# Fitting a helical binder to an acidic, ring-studded groove

The target is a Sel1 repeat family protein from Massilia, a chain of packed helices. The site poses a mixed chemical problem. Much of it is acidic (D10, E13, D14, D45, D48, D51, D108, D117, D121), which invites positive charge. Between the acids lie aromatic and greasy side chains (Y9, L49, Y64, Y77, F78, Y113, L118) that want nonpolar partners, and small residues (S81, A84, S85, A110) that leave room for close approach. A few arginines, R55 and R91 among them, repel a badly placed positive charge.

Target sequence: MDLMYDPEYDALEDVIVPMKPEDALAFLLPLAESGNAAAQCLLADSYDLADVGPRDPVQSIHWYRKAAAQGFMRAEYFLGSMLASGIGAERDVAEASYSIRIVAGKGDSAAQYSLADLLLDGDDDSVPGMTEAIDWLTLSAAQGNAAAIERLATLRKQRSSSAL

The binder is a small helical protein. Its helix 1 supplies most of the contacts, and the loop at N74 with the start of helix 4 supplies a second patch.

Starting binder sequence: RRKFKLRQIPIMIRHALRFFKAINDDEDDEDMEVVDDGFEEFVDNYYDEDGEFDLSDENEEELREIIEAVRPINPPLADRIEKLLNED

The two are predicted to dock like this:
């Protein structure tokens, strides 16, 4: 299942690509304000690419938040990236992890890998955090993610060395 | 069409680099701004004035080099980007 695919998003994108930025904004903004999640996510992407005016990460994250609040998985994942990195809003790894966990729970291999990275990078290298990260990497590896397979082997060696 | 799929590549690359910044918190914000400028230059190099992406052999080779640069940063996302390119 490709969570980056949405047929309404694709249809709206088809409409705006030949438009000038101000016309694309005039088309998308009323749809986004009315609560159309695909339009909200497309508008967020477009602010991040300068497709509707000058690049504006603050506007981008605003519209990602609205689409994510409606369960739009592409927006949840990209909102997570912006919150984790502090781009467009103050860095908030806890909120980022919450958003990414929703996408990982739906089976997205990239989100499962990214969530494990965030959990392993946290200040708390406690057993619960590492255990959760290993669980997510295991799911990502089961989907054939070679990087997840390799990282699990490394972590297993580390846990074996620490076992006391 | 195909140009819409290809528009997704710079979006995904940017978010891959944001995850990299999040994991490497000793990197400063200047590295991310240089990468963001590189994405704008990347888009300018591969899209004409009407937003049409003309995928020549040379342009595709450059895109694949960029995908390989993303791969150590976020391997599953690089795989997703590569799938978009290969589905052309």
């Amino acid at each position: 299942m490709d969570l980056m695919y949405d047929p309404e998003y694709d249809a709206l994108e088809d409409v705006i690509v030949p438009m000038k930025p101000e016309d694309a904004l005039a088309f998308l903004l009323p749809l986004a304000e009315s609560g159309n999640a695909a339009a909200q996510c497309l508008l967020a992407d477009s602010y991040d690419l300068a497709d509707v005016g000058p690049r504006d990460p603050v506007q981008s994250i605003h519209w990602y938040r609205k689409a994510a609040a409606q369960g739009f998985m592409r927006a949840e994942y990209f909102l997570g990236s912006m919150l984790a990195s502090g781009i467009g809003a103050e860095r908030d790894v806890a909120e980022a992890s919450y958003s990414i966990r929703i996408v990982a729970g739906k089976g997205d291999s990239a989100a499962q890998y990214s969530l494990a990275d965030l959990l392993l990078d946290g200040d708390d290298d406690s057993v619960p955090g590492m255990t959760e990260a290993i669980d997510w990497l295991t799911l990502s590896a089961a989907q054939g993610n070679a990087a997840a397979i390799e990282r699990l082997a490394t972590l297993r060696k580390q846990r074996s060395s620490s076992a006391l | 069409r195909r140009k819409f799929k290809l528009r997704q590549i710079p979006i995904m690359i940017r978010h891959a680099l944001r995850f990299f910044k999040a994991i490497n918190d000793d990197e400063d914000d200047e590295d991310m701004e240089v990468v963001d400028d590189g994405f704008e230059e990347f888009v300018d190099n591969y899209y004409d004035e009407d937003g049409e992406f003309d995928l020549s052999d040379e342009n595709e080779e450059e895109l694949r080099e960029i995908i390989e640069a993303v791969r150590p940063i976020n391997p599953p996302l690089a795989d997703r980007i590569e799938k978009l390119l290969n589905e052309d």

Every structure and every verdict below is computed, and no experiment stands behind them. In each round, replacements are made in the parent sequence, the best design so far, and the result is compared with that parent.

1. Computationally, the binder carrying P to F at position 10 and P to E at position 72 binds far more favorably than the parent sequence, and it becomes the new parent. P10, in helix 1, only grazes target L49, and F10 has no lasting contact; position 72, in helix 3, touches nothing before or after. The gains lie elsewhere: binder K5 forms a salt bridge with target D10, Q8 hydrogen-bonds to D10, and the N74 side chain bonds to the backbone of A110. Proline fits poorly inside helices, so its removal may help the binder hold its shape, though this is an inference about the pair.

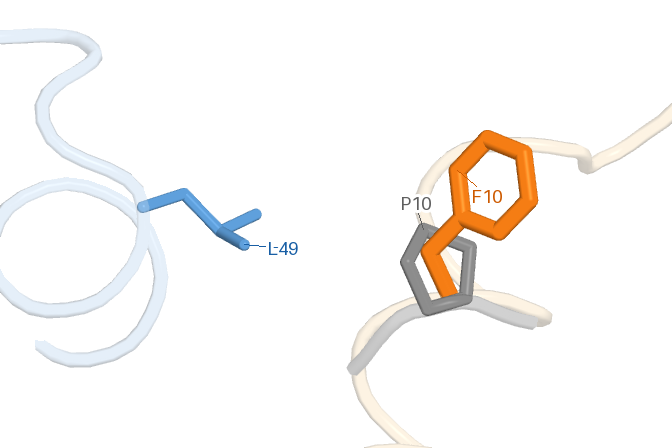
P to F at position 10, with the old side chain in gray, the new one in orange and target L49 in blue. Only one of the repeated predictions is pictured each time, with dashes for its possible hydrogen bonds; a bond that most other predictions lack is treated as absent in the text.

2. The comment on I to F at position 11 with P to A at position 76 is that the pair seems to hurt predicted binding, so the parent stays. In helix 1, I11 packs against target D48, L49 and F78; F11 keeps L49 and F78 but swaps D48 for D45 and R74. In helix 4, A76 keeps S109 and A110 but loses N145. The K5 salt bridge and the Q8 hydrogen bond to D10 also vanish. The bulkier ring may disturb that neighboring acidic contact, but the round cannot separate the two replacements.

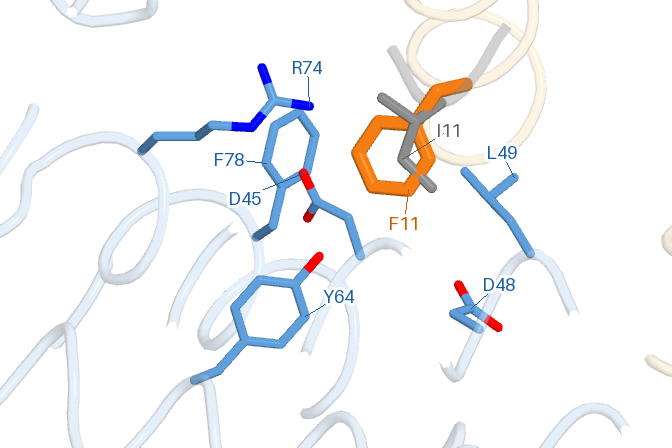
I to F at position 11, beside target D45, D48, L49, Y64, R74 and F78.

3. Applied to this binder, K to F at position 3 and F to Y at position 19 are together predicted to be neutral for binding the target, and the parent is kept. Both sites are in helix 1. K3 gives up a salt bridge with target D14, and F3 finds no replacement. Y19 keeps all the packing of F19, on Y77, G80, S81, I100 and S114, and its side chain adds hydrogen bonds to the backbone of Y77 and S81. Those new bonds may offset the lost charge pair.

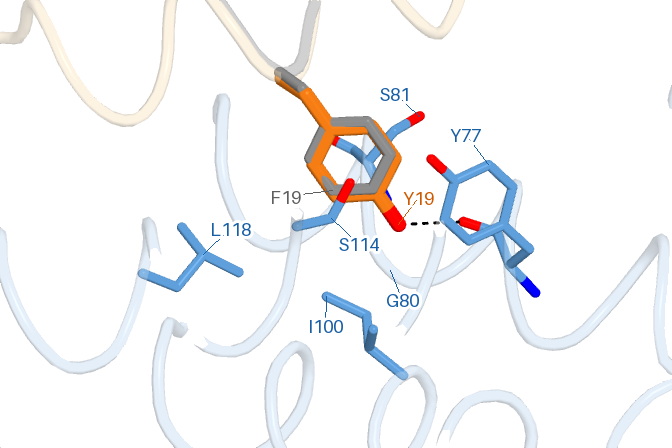
F to Y at position 19, beside target Y77, G80, S81, I100, S114 and L118.

4. In silico, P to N at position 75 with L to Q at position 77 should not alter affinity for the target, and the parent is unchanged. Both positions are in helix 4. P75 packs against target Y113 and A147, whereas the N75 side chain hydrogen-bonds to the backbone of A147. Binder L77 rests on target Y77, and Q77 only skims Y77 and A110. One polar contact replacing a modest nonpolar one may explain the even result.

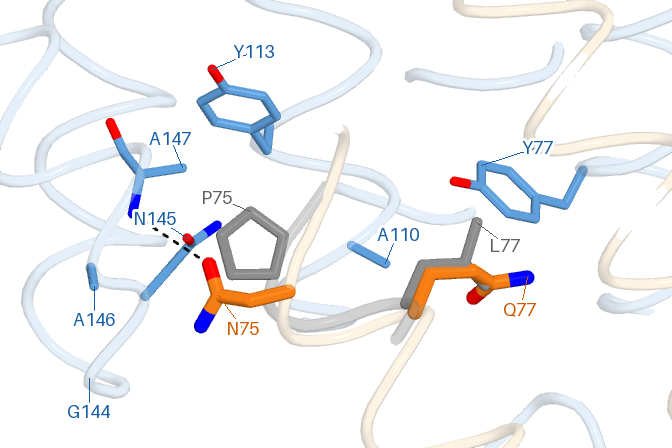
P to N at position 75 and L to Q at position 77, beside target Y77, A110, Y113, G144, N145, A146 and A147.

5. With Q to F at position 8 and F to E at position 39 introduced, the predicted affinity of the binder for the target falls, and the parent is retained. Q8, in helix 1, packs on target Y9 and E13 and hydrogen-bonds to D10 and E13. F8 leaves them for M4 and R74. The K5 salt bridge with D10 is lost too. Position 39, in helix 2, goes from grazing L49 to touching nothing. A phenylalanine side chain cannot hydrogen-bond to acids as glutamine can, which is a likely part of the cost.

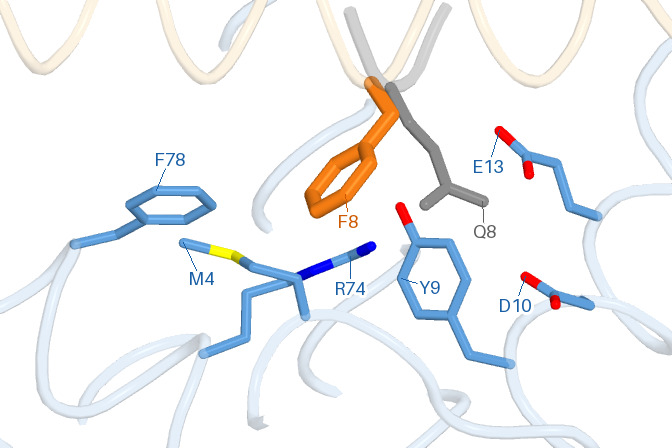
Q to F at position 8, beside target M4, Y9, D10, E13, R74 and F78.

6. Computationally, the binder carrying R to I at position 18 and F to R at position 19 binds far less favorably than the parent sequence, which therefore stands. In helix 1, R18 has a salt bridge with target D48 and packs on M82 and I87; I18 keeps only I87. F19 sits among Y77, G80, S81, I100 and S114. R19 abandons them for A84 and for salt bridges with D117 and D121, while lying close to the like-charged R91. The new charge pairs apparently do not repay the lost nonpolar contact, though the two replacements are not separated.

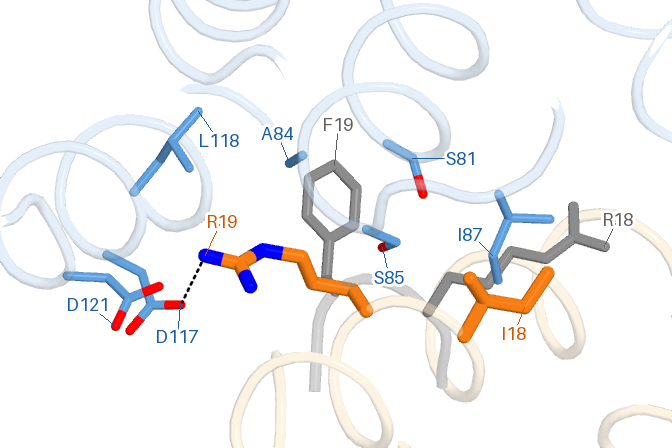
F to R at position 19 and R to I at position 18, beside target S81, A84, S85, I87, D117, L118 and D121.

7. The comment on N to D at position 74 with R to K at position 80 is that they seem to hurt predicted binding, so neither is carried forward. In the loop before helix 4, the N74 side chain hydrogen-bonds to the backbone of target A110 and to S114, and it packs on A110 and Y113. D74 bonds to Y77 and S114 and loses the rest. K80, in helix 4, keeps the salt bridges with D2 and D108 and exchanges M4 for L3 and A110. Added negative charge on an acidic target is a plausible cost.

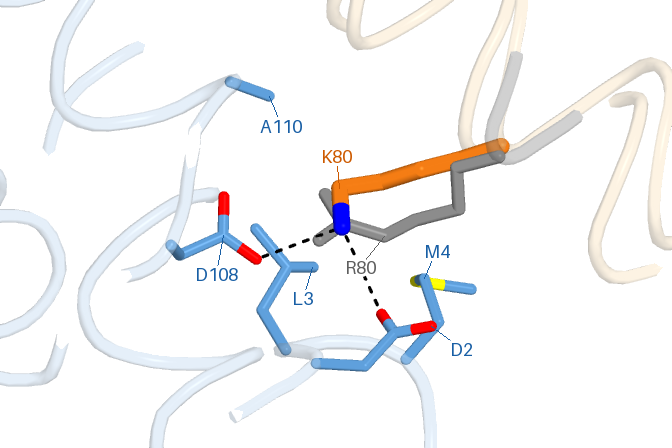
R to K at position 80, beside target D2, L3, M4, D108 and A110.

8. Applied to this binder, R to H at position 14 and H to W at position 15 are together predicted to be strongly detrimental to binding the target, and the parent remains. In helix 1, R14 pairs with target D48, which H14 merely brushes. H15 hydrogen-bonds to Y64 and S81 and packs on F78, S81 and M82. W15 keeps F78 and S81, adds Y77 and S114, and loses the bonds to Y64 and S81. Binder F19 meanwhile leaves Y77, G80 and S81. The large tryptophan may crowd it out.

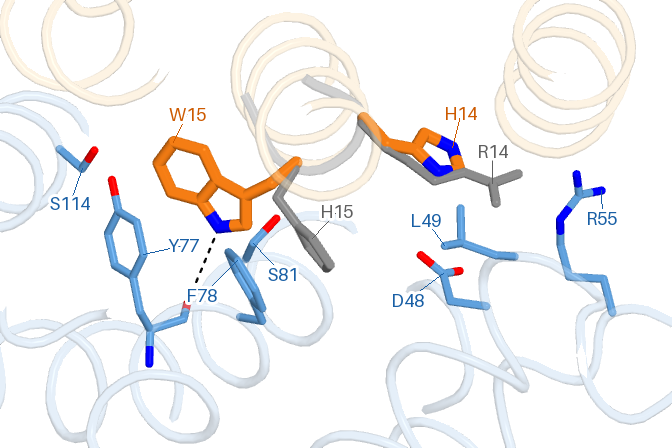
H to W at position 15 and R to H at position 14, beside target D48, L49, R55, Y77, F78, S81 and S114.

9. In silico, G to V at position 38 with E to D at position 41 should raise affinity for the target, and this binder becomes the parent. Both positions are in helix 2, and neither touches the target before or after. Elsewhere, I11 gains target D45, the H15 backbone hydrogen-bonds to S81, and binder Y47 packs on L49, while R14 loses its salt bridge with D48. The contacts do not explain the gain directly. Glycine is flexible, so V38 may steady the helix, but that is only an inference.

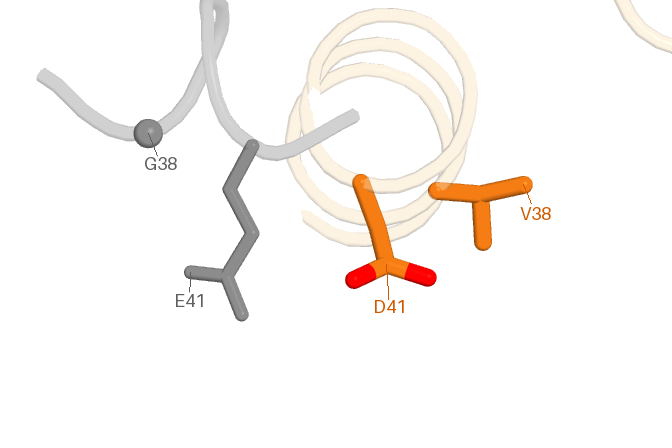
G to V at position 38 and E to D at position 41, with the old binder laid onto the new pose and no target residue close enough to be drawn.

10. With I to D at position 23 and N to Y at position 74 introduced, the predicted affinity of the binder for the target falls sharply, and the parent is kept. I23, near the end of helix 1, packs on target D117 and D121; D23 puts a third negative charge beside them. Y74 retains Y113 but loses A110 and both hydrogen bonds of N74. Repulsion between like charges is a likely contributor, alongside the loss at position 74.

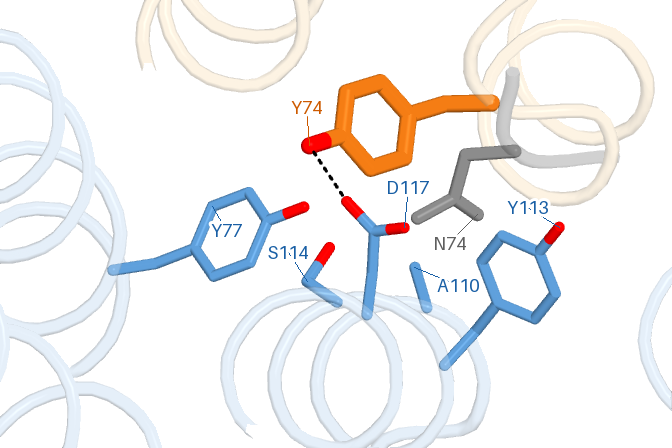
N to Y at position 74, beside target Y77, A110, Y113, S114 and D117.

11. Computationally, the binder carrying R to G at position 18 and R to K at position 80 binds comparably to the parent sequence, which stays in place. G18 gives up the salt bridge with target D48 and the packing on I87, and its backbone hydrogen-bonds to S85. K80 again holds the salt bridges with D2 and D108. H15 loses its contacts with Y64, but the F19 backbone gains a bond to S85. Lysine keeps the positive charge, which may be what matters at position 80.

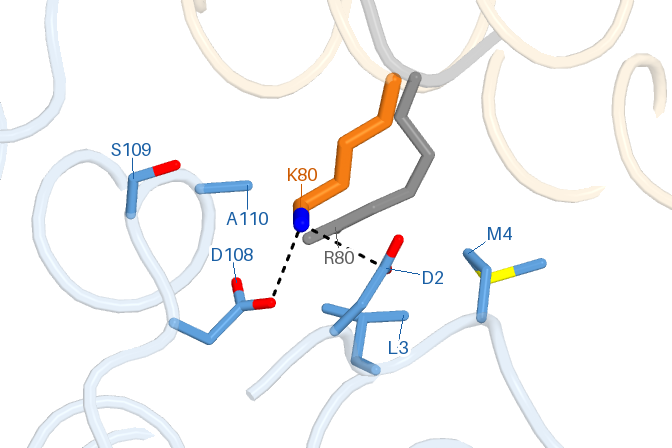
R to K at position 80, beside target D2, L3, M4, D108, S109 and A110.

12. The comment on R to F at position 7 with A to F at position 22 is that the pair seems to hurt predicted binding, and the parent is not replaced. In helix 1, R7 has salt bridges with target E13 and D51 and a hydrogen bond to S46. F7 packs broadly, on E13, L42, D45, S46, L49 and D51, but cannot pair with the acids. A22 rests on A84 and S85, and F22 has no lasting contact. Lost charge pairing and excess bulk are both plausible costs.

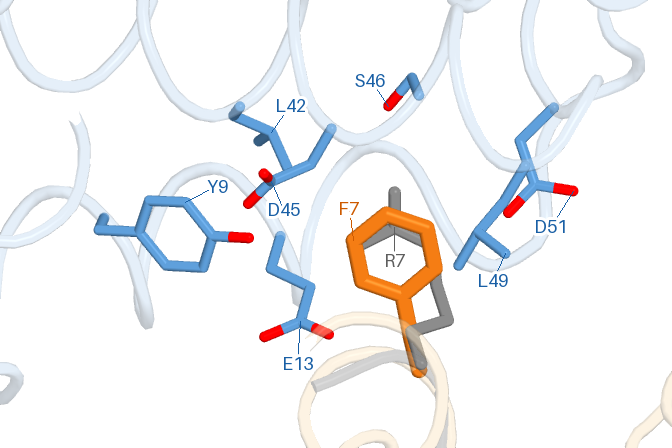
R to F at position 7, beside target Y9, E13, L42, D45, S46, L49 and D51.

13. Applied to this binder, F to L at position 4 and R to Y at position 7 are together predicted to be detrimental to binding the target, so the parent holds. Position 4, at the start of helix 1, touches nothing in either form. Y7 hydrogen-bonds to target D51, its backbone bonds to E13, and it packs on L42, S46 and L49, yet both salt bridges of R7 are gone. A neutral hydroxyl may be a weak substitute for positive charge between two acids.

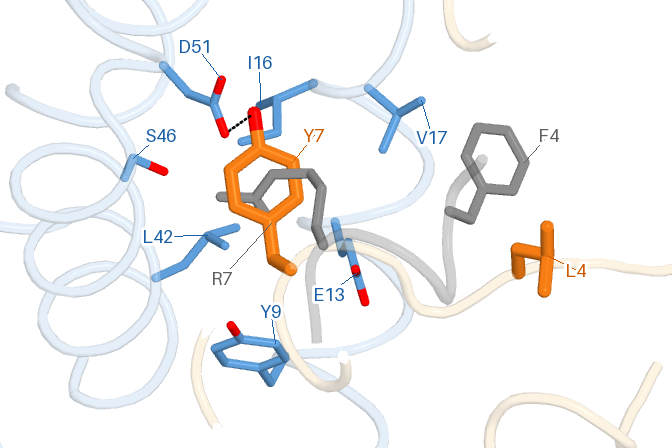
R to Y at position 7 and F to L at position 4, beside target Y9, E13, I16, V17, L42, S46 and D51.

14. In silico, D to A at position 31 with D to E at position 48 should raise affinity for the target, and the result becomes the parent. Both are helix 2 residues of the binder without target contacts before or after. Elsewhere, F4 and R7 now pack on target E13 and F19 on D117, while H15 loses Y64, F19 loses I100 and A22 loses A84. The contacts offer no direct explanation. Removing one negative charge from a binder for an acidic target may help.

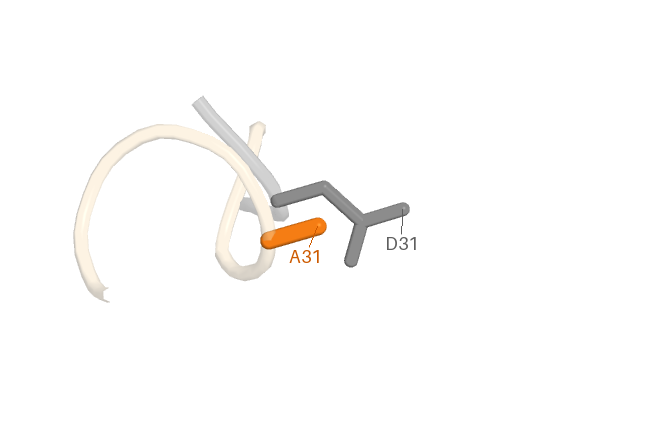
D to A at position 31, with no target residue close enough to be drawn.

15. With R to M at position 1 and R to Y at position 18 introduced, the predicted affinity of the binder for the target falls, and the parent stays. Position 1 has no contact in either form. R18 has a salt bridge with target D48, packs on I87, and bonds to S85 through its backbone. Y18 hydrogen-bonds to D48 and R55 and packs on D48, S81, M82 and I87. It touches more but no longer offers a positive charge to D48, which may count against it.

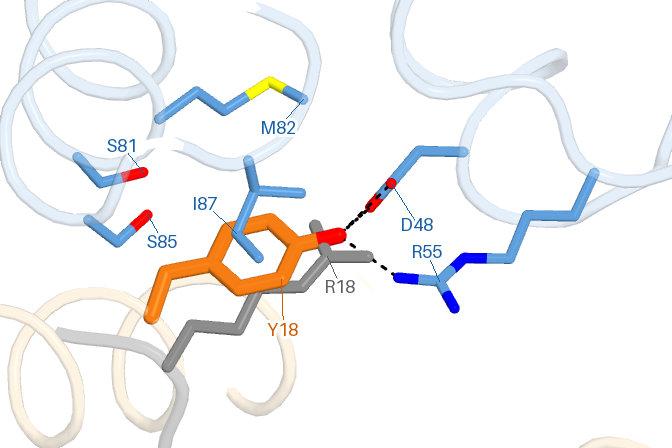
R to Y at position 18, beside target D48, R55, S81, M82, S85 and I87.

16. Computationally, the binder carrying F to Y at position 4 and R to S at position 14 binds comparably to the parent sequence, which is kept. F4 packs on target D10, E13 and D14, and Y4 on nothing. The R14 side chain hydrogen-bonds to the backbone of D48 but lies near the like-charged R55; S14 reaches neither. Relief from that repulsion may balance the lost bond.

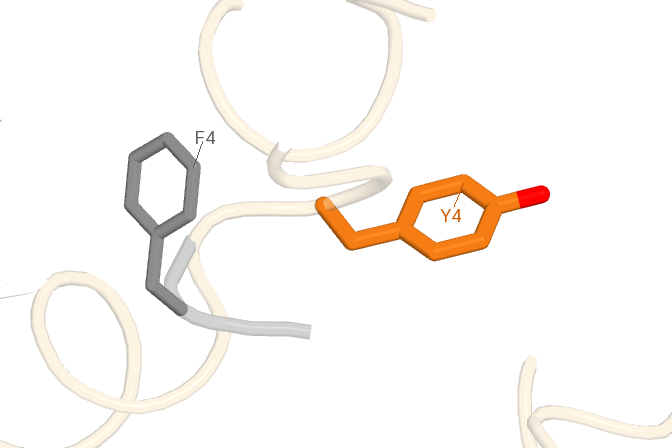
F to Y at position 4, with the old binder laid onto the new pose and no target residue close enough to be drawn.

17. The comment on R to K at position 18 with P to Q at position 76 is that they seem to hurt predicted binding, so the parent is unchanged. K18 keeps the salt bridge with target D48 and the packing on I87, but the backbone bond to S85 disappears. Q76 touches the same S109, A110 and N145 as P76. With so much preserved, the contacts do not account for the decline.

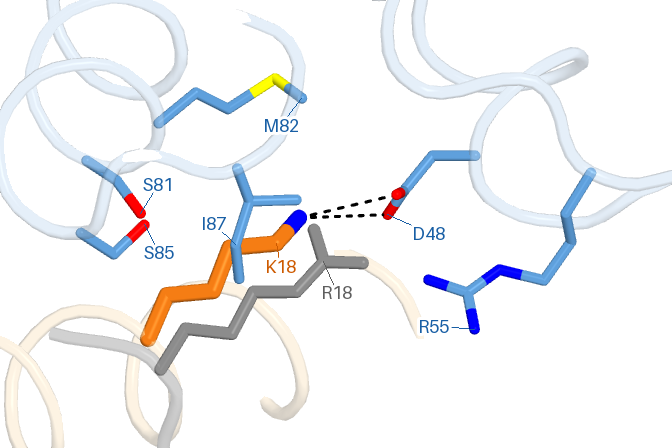
R to K at position 18, beside target D48, R55, S81, M82, S85 and I87.

18. Applied to this binder, A to G at position 22 and N to H at position 74 are together predicted to be strongly detrimental to binding the target, and the parent stands. A22 packs on target S85; G22 has only a backbone hydrogen bond to R91. H74 keeps Y113 and the bond to S114 but loses A110 entirely. The missing A110 contact is a plausible cost, as is the flexibility that glycine brings to a helix.

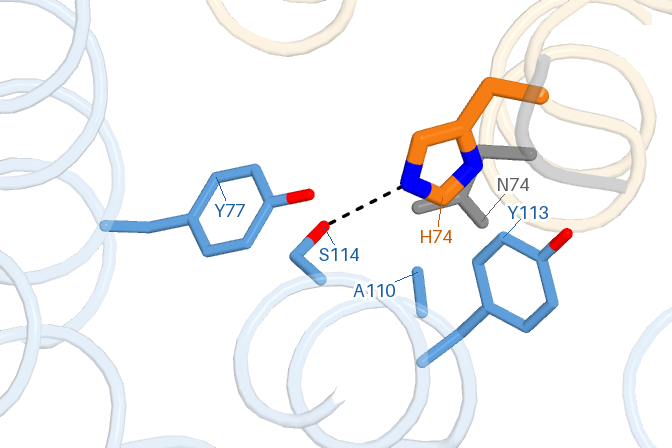
N to H at position 74, beside target Y77, A110, Y113 and S114.

The best design overall is the parent established in round 14. It carries P10F, P72E, G38V, E41D, D31A and D48E, and it is predicted to bind far better than the starting binder.

Final binder sequence: RRKFKLRQIFIMIRHALRFFKAINDDEDDEAMEVVDDVFEDFVDNYYEEDGEFDLSDENEEELREIIEAVREINPPLADRIEKLLNED

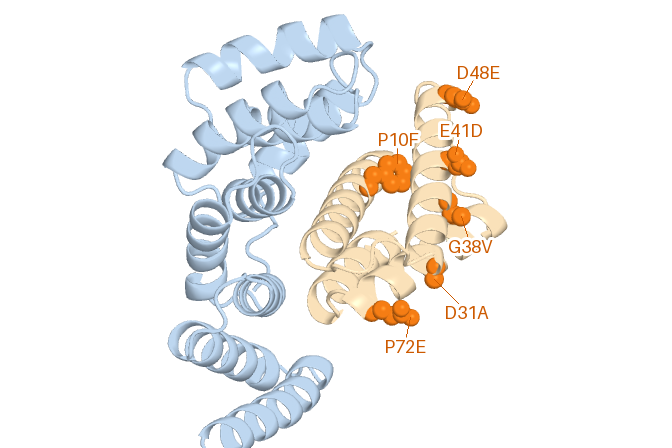
The whole final complex, with the target in pale blue, the binder in pale orange and the side chains that differ from the start as orange spheres.

What this target wants, as far as the predictions go, is a helix 1 that matches charge to acid and nonpolar surface to ring. Position 7 favors arginine between E13 and D51, since both aromatic replacements fare worse. Position 8 favors a polar side chain beside D10 and E13. Positions 11 and 23 suit isoleucine, and a negative charge at 23 looks especially unwise near D117 and D121. Position 15 suits histidine better than bulky tryptophan. Position 19 accepts F or Y, but not, it seems, arginine. Position 22 appears to want alanine, neither larger nor smaller.

In the second patch, N74 stands out: D, H and Y all lose its bond to the A110 backbone, and all accompany a decline. Position 80 wants positive charge, and lysine appears to serve.

Some contacts matter less than they look. Position 18 tolerates glycine in one round, though I, K and Y each appear in losing pairs, and positions 3, 4 and 14 also accept changes. Because replacements came in pairs, most of these lessons remain provisional. The predicted gains all come from positions with little or no target contact: prolines removed from helices 1 and 3, and changes in helix 2. The predictions therefore favor keeping the well-matched contacts, avoiding added negative charge or excess bulk at the interface, and looking for improvement in the scaffold behind it.